Side-chain replacements in a minibinder against a TfoX N-terminal domain-containing protein

The target is a TfoX N-terminal domain-containing protein from Pseudomonadota, with the sequence: MAFDPDLAAHVRRLLIRRLPDGVAVDDITEKKMFGGLAFMVRGKLCAAISGRDGCEVMLRIGKAHHDAALKHEGVRTTVMKGKEYRGYIDLDETAFPMLEDWVALALRHNQELSAAAPRRSREKSSTKHASRPDKTA

The starting minibinder has the sequence: QHMSPDERLAMEFYEFFKENDSEENGRKAYSYVLILLKKGMSREEVQLLALMGPEPLADYVKAMQ

Backbone model:
Amino acid sequence: MAFDPDLAAHVRRLLIRRLPDGVAVDDITEKKMFGGLAFMVRGKLCAAISGRDGCEVMLRIGKAHHDAALKHEGVRTTVMKGKEYRGYIDLDETAFPMLEDWVALALRHNQELSAAAPRRSREKSSTKHASRPDKTA
Amino acid sequence: QHMSPDERLAMEFYEFFKENDSEENGRKAYSYVLILLKKGMSREEVQLLALMGPEPLADYVKAMQ
């Protein structure tokens, strides 16, 4: 048993409900993990179901919001093998009454990541002197 | 089919970073995933760390060396 399927369905519904303009449901993909489930939005990690017994939610909210998020009950910095990862928070069930707002924050950060990426919606893959070498067509 | 589960996981992240970042970071991810698994990180932990991106993955490996 890798993760709570009801929690995964809940997070999936919240992601769909709070998608920002210009992001389609098809931009959400899921990767099964050992002991969890990751939700990718536009190819970038946005949320995951993991933690002990697969009953916690991890969200990528970015460093700018990290300290403010820690003021809320049930919110902790993501830690793996004793190392803290600023910009990532783990939520236990005491944070779940606000889960939709947390998911919305994660989606806003995901949108900021996409806006900074070299792949903008108006750029064709082959047409510019971009710094990325893959556009040699 | 001779690829072990650990090698399959490493190849998965090679492809992921190649598609979403760079070929160089894809090659590094392959190696880093295998290193972390051999050092006793669980597949769950390695997957999550790698999904965070190339910088957290590389930083963790460098801290172990």

All structures here are computer models, and every effect on binding is predicted from them rather than measured.

The first variant makes three replacements in binder helix 3: E44K, Q47R and L49M. Originally, E44 lies against target F34, Q47 touches target M33 and hydrogen-bonds to the F34 backbone, and L49 meets target M80 and Y85. The combination is predicted to destabilize the complex, and the starting design is kept. No reliable binding mode emerges, though added positive charge may be unwelcome near target K32 and R52.

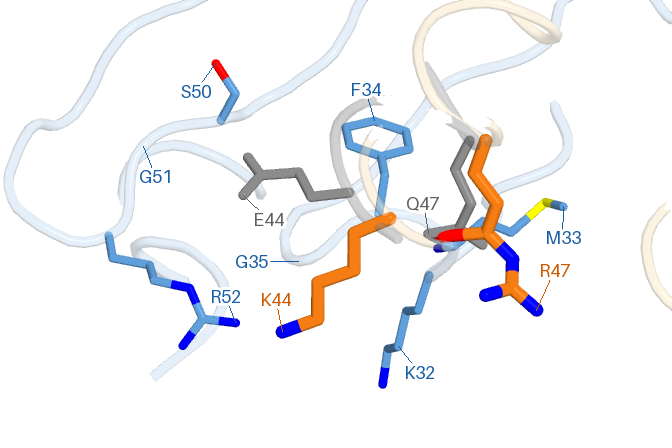
Binder E44K and Q47R near target M33, F34 and R52, with old side chains in gray, new ones in orange and target residues in blue. Only one of the repeated predictions is pictured each time, with dashes for its possible hydrogen bonds; a bond that most other predictions lack is treated as absent in the text.

The next variant carries R43E, E44D and L51M. Binder R43 and E44 both touch target F34, while L51 sits among target K31, M33, M40 and L45. This design is less likely to bind, by the model, and is set aside. Its placement is too uncertain to show which replacement is responsible.

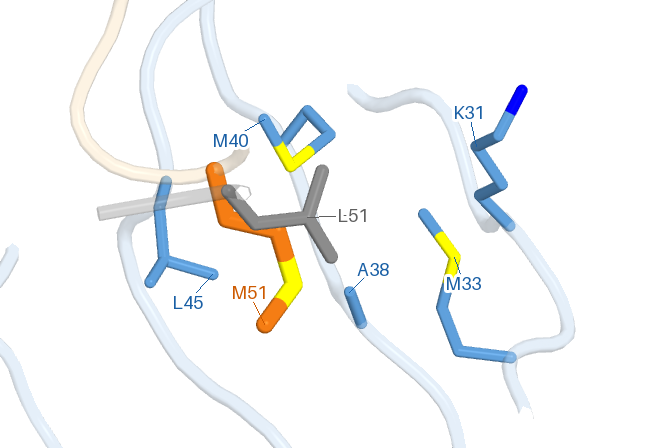
Binder L51M among target K31, M33, M40 and L45.

F16L and L49F together alter a helix 1 residue that rests on target M40 and a helix 3 residue that rests on target M80 and Y85. The modelled interface improves greatly, making this the best design so far. The binder shifts: L16 now touches target G43, and F49 reaches target K81 as well as M80 and Y85. Binder N20 gains contact with G43 and a backbone hydrogen bond to target K44, and binder E45 forms a salt bridge with K81, while binder L51 and Y60 lose target L45 and K83, respectively. The gain may come from this overall repositioning, and neither replacement can be credited alone.

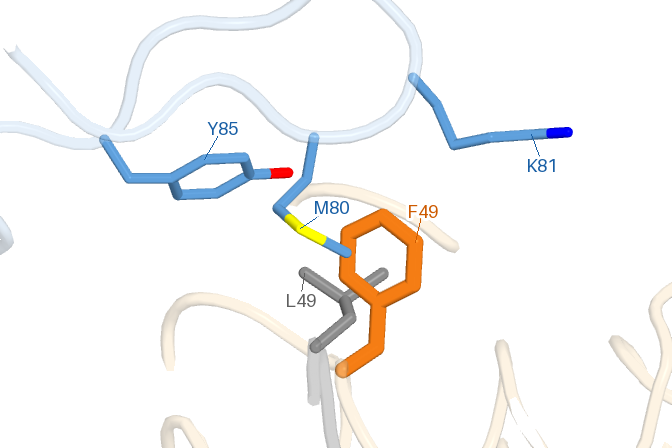
Binder L49F beside target M80, K81 and Y85.

On this new background come D21Y and L51A. Binder D21 only grazes target K44 and R120, whereas L51 lies against target K31, M33 and M40. The pair is expected to hurt considerably and is dropped. Y21 does settle against K44, but A51 makes only faint contact with target M33, M40 and L45. Alanine is probably too short to cover this largely nonpolar patch.

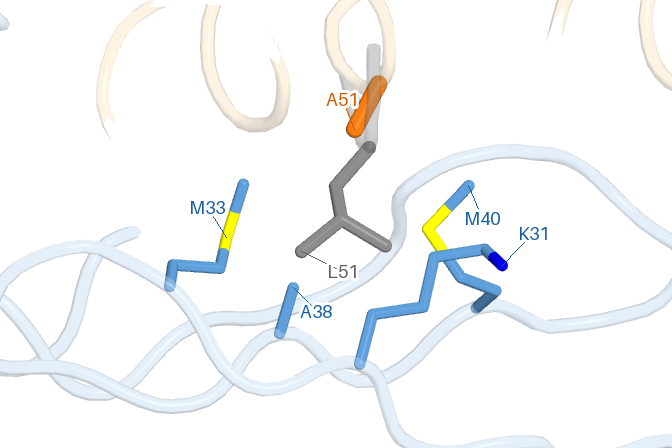
Binder L51A facing target K31, M33, A38 and M40.

Another variant combines D21V, N25D and Q47L. Of the three original residues, only Q47 has a firm partner, target M33; D21 is marginal and N25 makes no consistent contact. The modelled interface deteriorates sharply. There is no dependable structure to explain why, although leucine lacks the amide with which glutamine can bond to the target backbone.

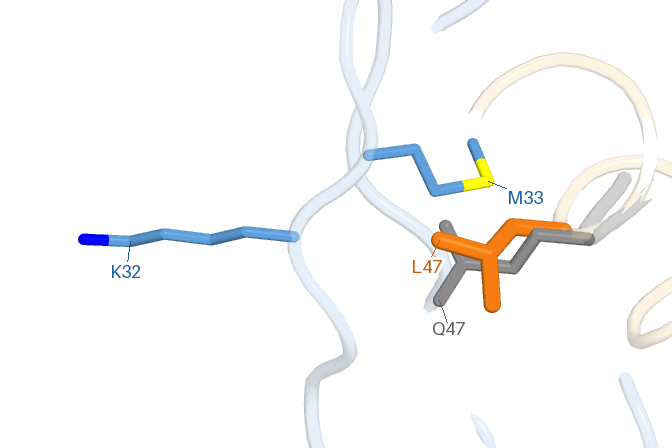
Binder Q47L near target K32 and M33, with the variant superimposed on the earlier design's pose.

N20W and K28Y introduce two aromatic rings. Binder N20 touches target G43 and has a backbone hydrogen bond to target K44, while binder K28 has no regular partner. By the model, binding becomes far less likely. The new contacts cannot be established, but tryptophan may be too bulky to sit where asparagine does.

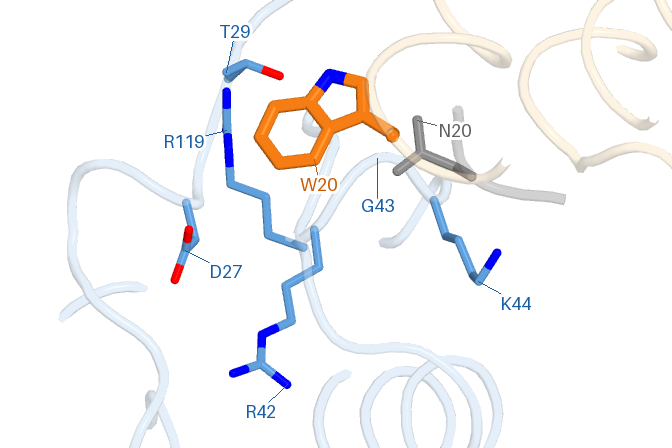
Binder N20W near target R42, G43, K44 and R119.

The following variant contains E24D, Q47W and M52D. Binder E24 has no lasting contact, Q47 touches target M33, and M52 lies among target M80, Y85 and Y88, with a backbone hydrogen bond to Y88. These replacements are predicted to destabilize the complex strongly, and no clear pose is found. Burying a charged aspartate among a methionine and two aromatic rings is a plausible cost, as is crowding by the tryptophan.

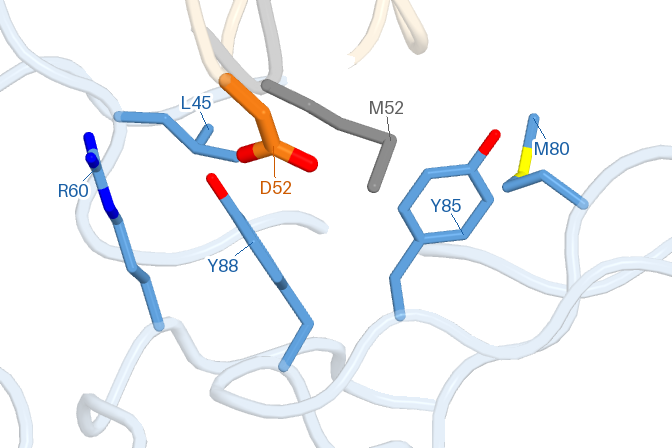
Binder M52D near target M80, Y85 and Y88, with the variant superimposed on the earlier design's pose.

L16I, Q47M and E55W change binder residues that touch, respectively, target G43, target M33 and nothing consistently. The set is expected to hurt badly. With no trustworthy arrangement of the two chains, the cause remains open, although this is another unfavorable variant that lacks Q47.

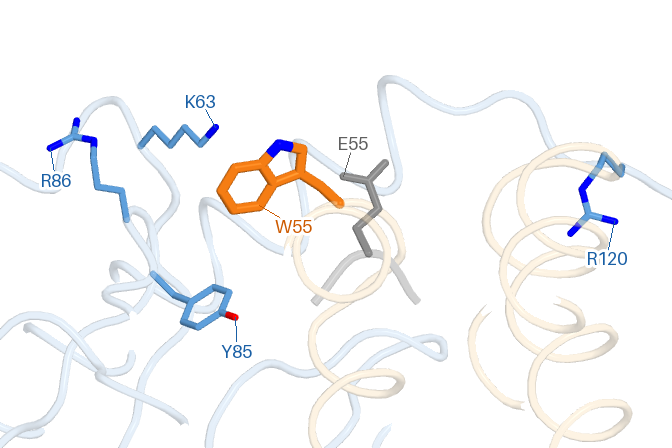
Binder E55W near target K63, Y85, R86 and R120.

Next are E44M, M52W and E55Q. Binder E44 rests on target F34, M52 occupies the patch formed by target M80, Y85 and Y88, and E55 has no steady partner. The modelled interface deteriorates markedly, leaving the binder's position unresolved. A rigid indole may not fit a space that suits flexible methionine.

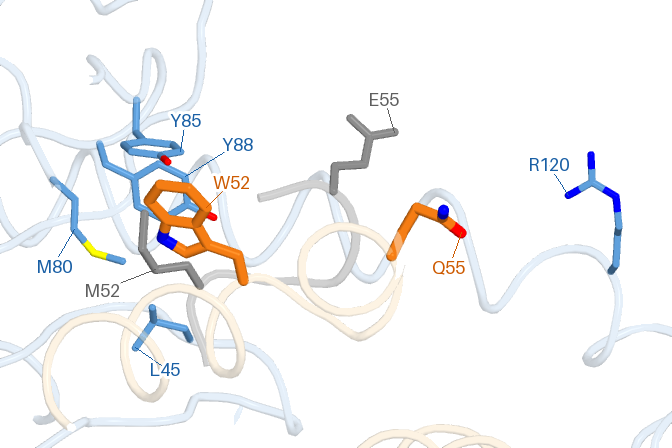
Binder M52W and E55Q near target M80, Y85, Y88 and R120.

L16Q is then paired with P56F. Binder L16 contacts target G43, and P56, in helix 4, lies against target Y85 and Y88. This variant is much less likely to bind, by the model, and has no well-defined pose. Phenylalanine might crowd the tyrosines, or polar glutamine might disturb the packing of helix 1.

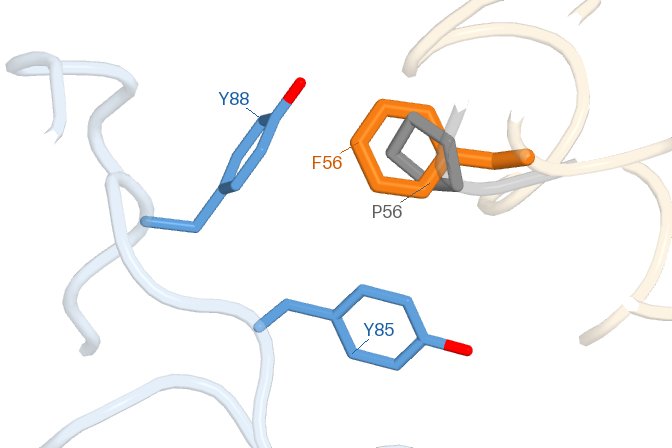
Binder P56F beside target Y85 and Y88.

Still starting from the design with L16 and F49, the next variant introduces E44A, F49L and Y60Q. Binder E44 touches target F34, F49 covers target M80, K81 and Y85, and Y60 leans on K81. The replacements are predicted to stabilize the complex, and all three carry forward. A44 retains F34, and L49 retains M80 and Y85. Q60 lies against M80 and Y85, hydrogen-bonding to the M80 backbone and to Y85. Binder M41 gains M80 and binder M64 gains K81, although binder N20 loses its contacts and P56 leaves target Y88. Glutamine's amide plausibly helps by engaging polar groups in this target loop, and an aromatic ring at binder position 49 appears dispensable.

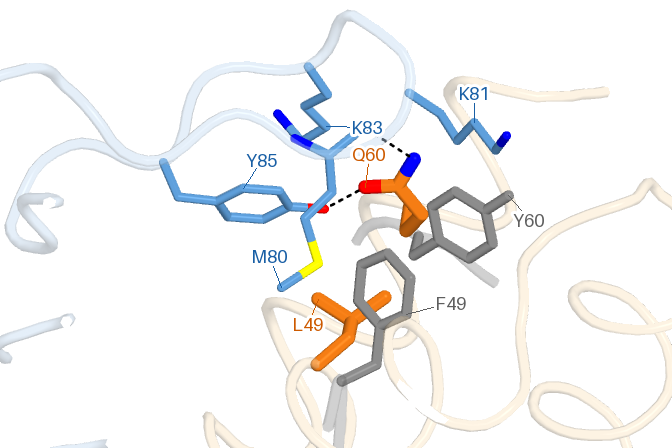
Binder Y60Q and F49L with target M80, K81, K83 and Y85.

M41Y, A44S and L49A follow. Binder M41, in a loop, touches target M80 and K81, A44 touches target F34, and L49 touches target M80 and Y85. A large destabilization is predicted, so the variant is discarded. In a shifted pose, Y41 keeps only K81, A49 keeps only M80, and S44 stays on F34. Binder N20 regains target G43, but binder M64 loses K81. Thinner nonpolar coverage of the target loop is a likely explanation.

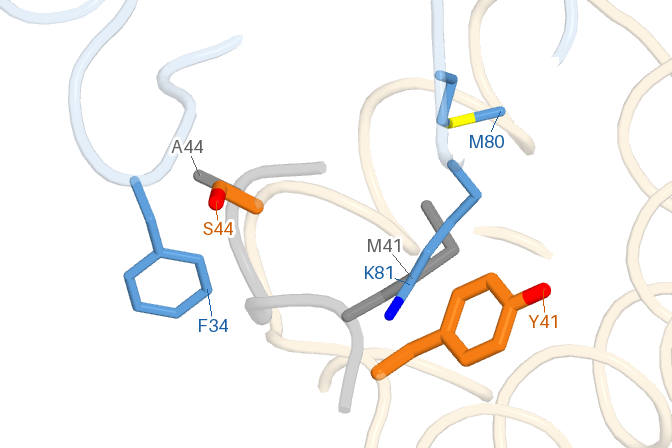
Binder M41Y and A44S with target F34, M80 and K81.

R43V, A44E and L49V all fall in helix 3, where R43 and A44 contact target F34 and L49 contacts target M80 and Y85. The modelled interface improves, and this becomes the best design so far. Both valines preserve their predecessors' contacts, while E44 now lies against target S50 and hydrogen-bonds to it and to the backbone of target G51. Binder E45, L48 and A63 gain target M80, R52 and K83, respectively. The salt bridge from binder E12 to target K31 is lost, as is the backbone hydrogen bond from binder M52 to target Y88. The new hydrogen bonds may contribute, but earlier designs had E44 without them, so any advantage of glutamate probably depends on its neighbors.

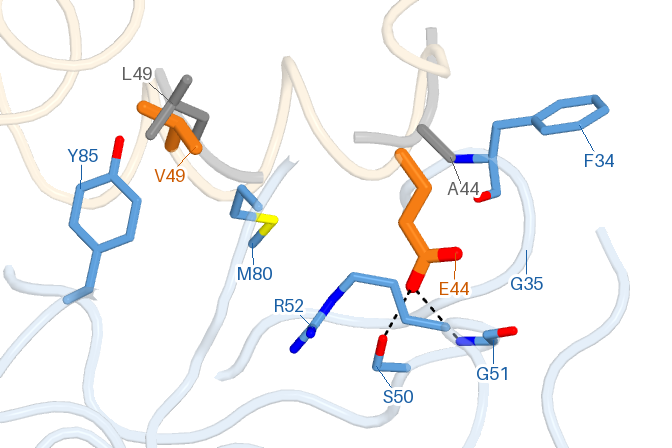
Binder A44E and L49V with target F34, S50, G51, M80 and Y85.

To this design are added N20W and Q60M. Binder N20 now merely brushes target R119 and R120, whereas Q60 touches target K83 and Y85 and hydrogen-bonds to Y85 and the target M80 backbone. The pair is expected to hurt and is not retained. W20 scarcely reaches target M40 and G43, and M60 lies against M80, K83 and Y85 without either hydrogen bond. Binder M52 gains M80, while binder A63 loses K83. Nonpolar contact at position 60 seems a poor substitute for the amide, though the tryptophan may share the blame.

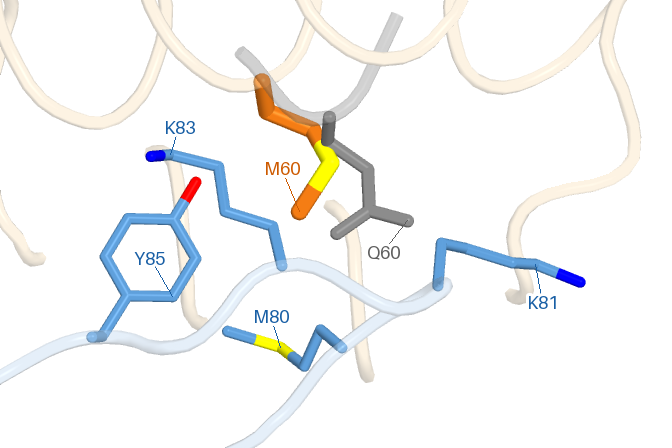
Binder Q60M beside target M80, K81, K83 and Y85.

E44N and A63L replace the glutamate bonded to target S50 and G51 and the alanine touching target K83. By the model, the result is less likely to bind. N44 bonds to the backbone of target F34 instead, and L63 stays on K83. Binder L48, V49 and Q60 lose packing with target R52, M80 and Y85, respectively, although binder M52 gains M80. Asparagine may be too short to reach the glutamate's partners.

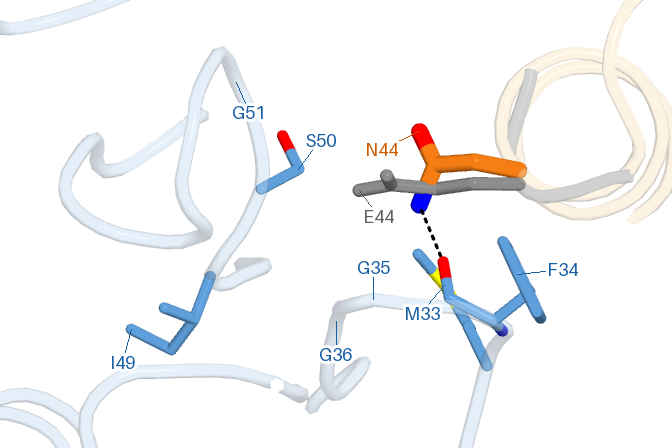
Binder E44N near target F34, G35, S50 and G51.

A further variant combines G40Q, E45I and M52I. Binder G40 lightly touches target K81, E45 rests on target M80, and M52 contacts target M58, Y85 and Y88. The modelled interface deteriorates severely. Q40 finds no stable partner, I45 touches M80 and K81, and I52 keeps the tyrosines but loses M58. Binder L51 trades target K31 for L45, and binder Q60 and A63 lose packing with target Y85 and K83. Shorter, branched isoleucine may lack methionine's reach, and losing the loop glycine or the negative charge near K81 could also matter.

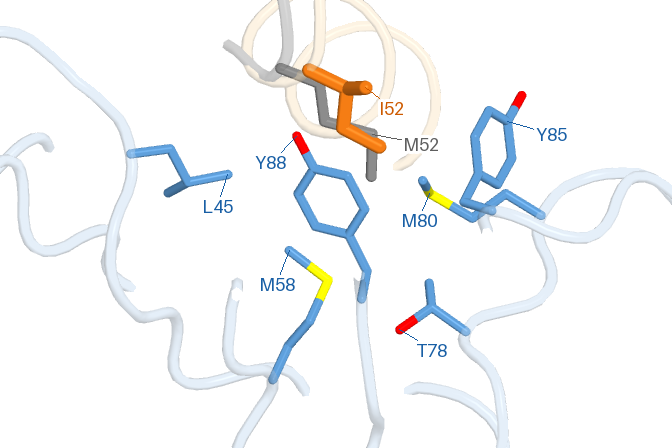
Binder M52I among target M58, M80, Y85 and Y88.

The best design overall is the one produced by R43V, A44E and L49V. It differs from the start by F16L, R43V, L49V and Y60Q and is far more likely to bind, by the model. Its sequence is: QHMSPDERLAMEFYELFKENDSEENGRKAYSYVLILLKKGMSVEEVQLVALMGPEPLADQVKAMQ

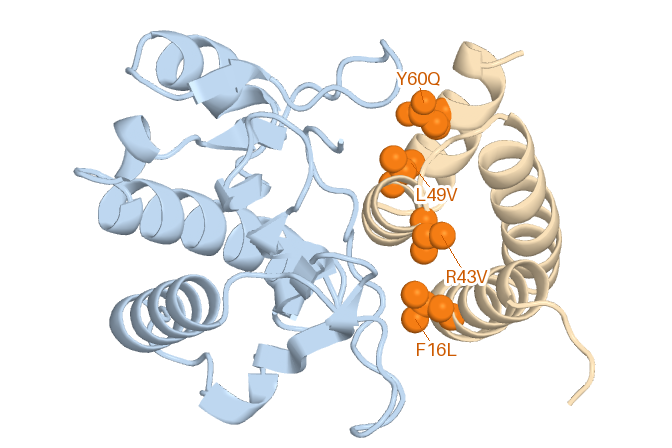
The whole final complex, with the target in pale blue, the binder in pale orange and side chains that differ from the start as orange spheres.

The predictions favor an interface carried by binder helix 3, with support from helix 4. Its center is nonpolar: L48 meets target M33, R52, M58 and M80, L51 covers target K31 and M40, and a long, flexible M52 reaches target M58, Y85 and Y88. Binder position 49 suits a hydrophobic side chain against target M80 and Y85, with valine, leucine and phenylalanine all appearing in improved designs. Binder M41, A63 and M64 extend coverage of that target loop, and binder V43 rests on target F34.

Around this center, the predictions favor polar side chains that reach specific partners: binder E44 for target S50 and G51, Q47 for the target F34 backbone, and Q60 for the target M80 backbone and Y85. They disfavor alanine at binder positions 49 and 51, charged, bulky or branched substitutes for M52, a large ring in place of P56, and loss of the glutamine at 47 or 60. Because every variant changes several residues, each of these preferences is an inference from combinations.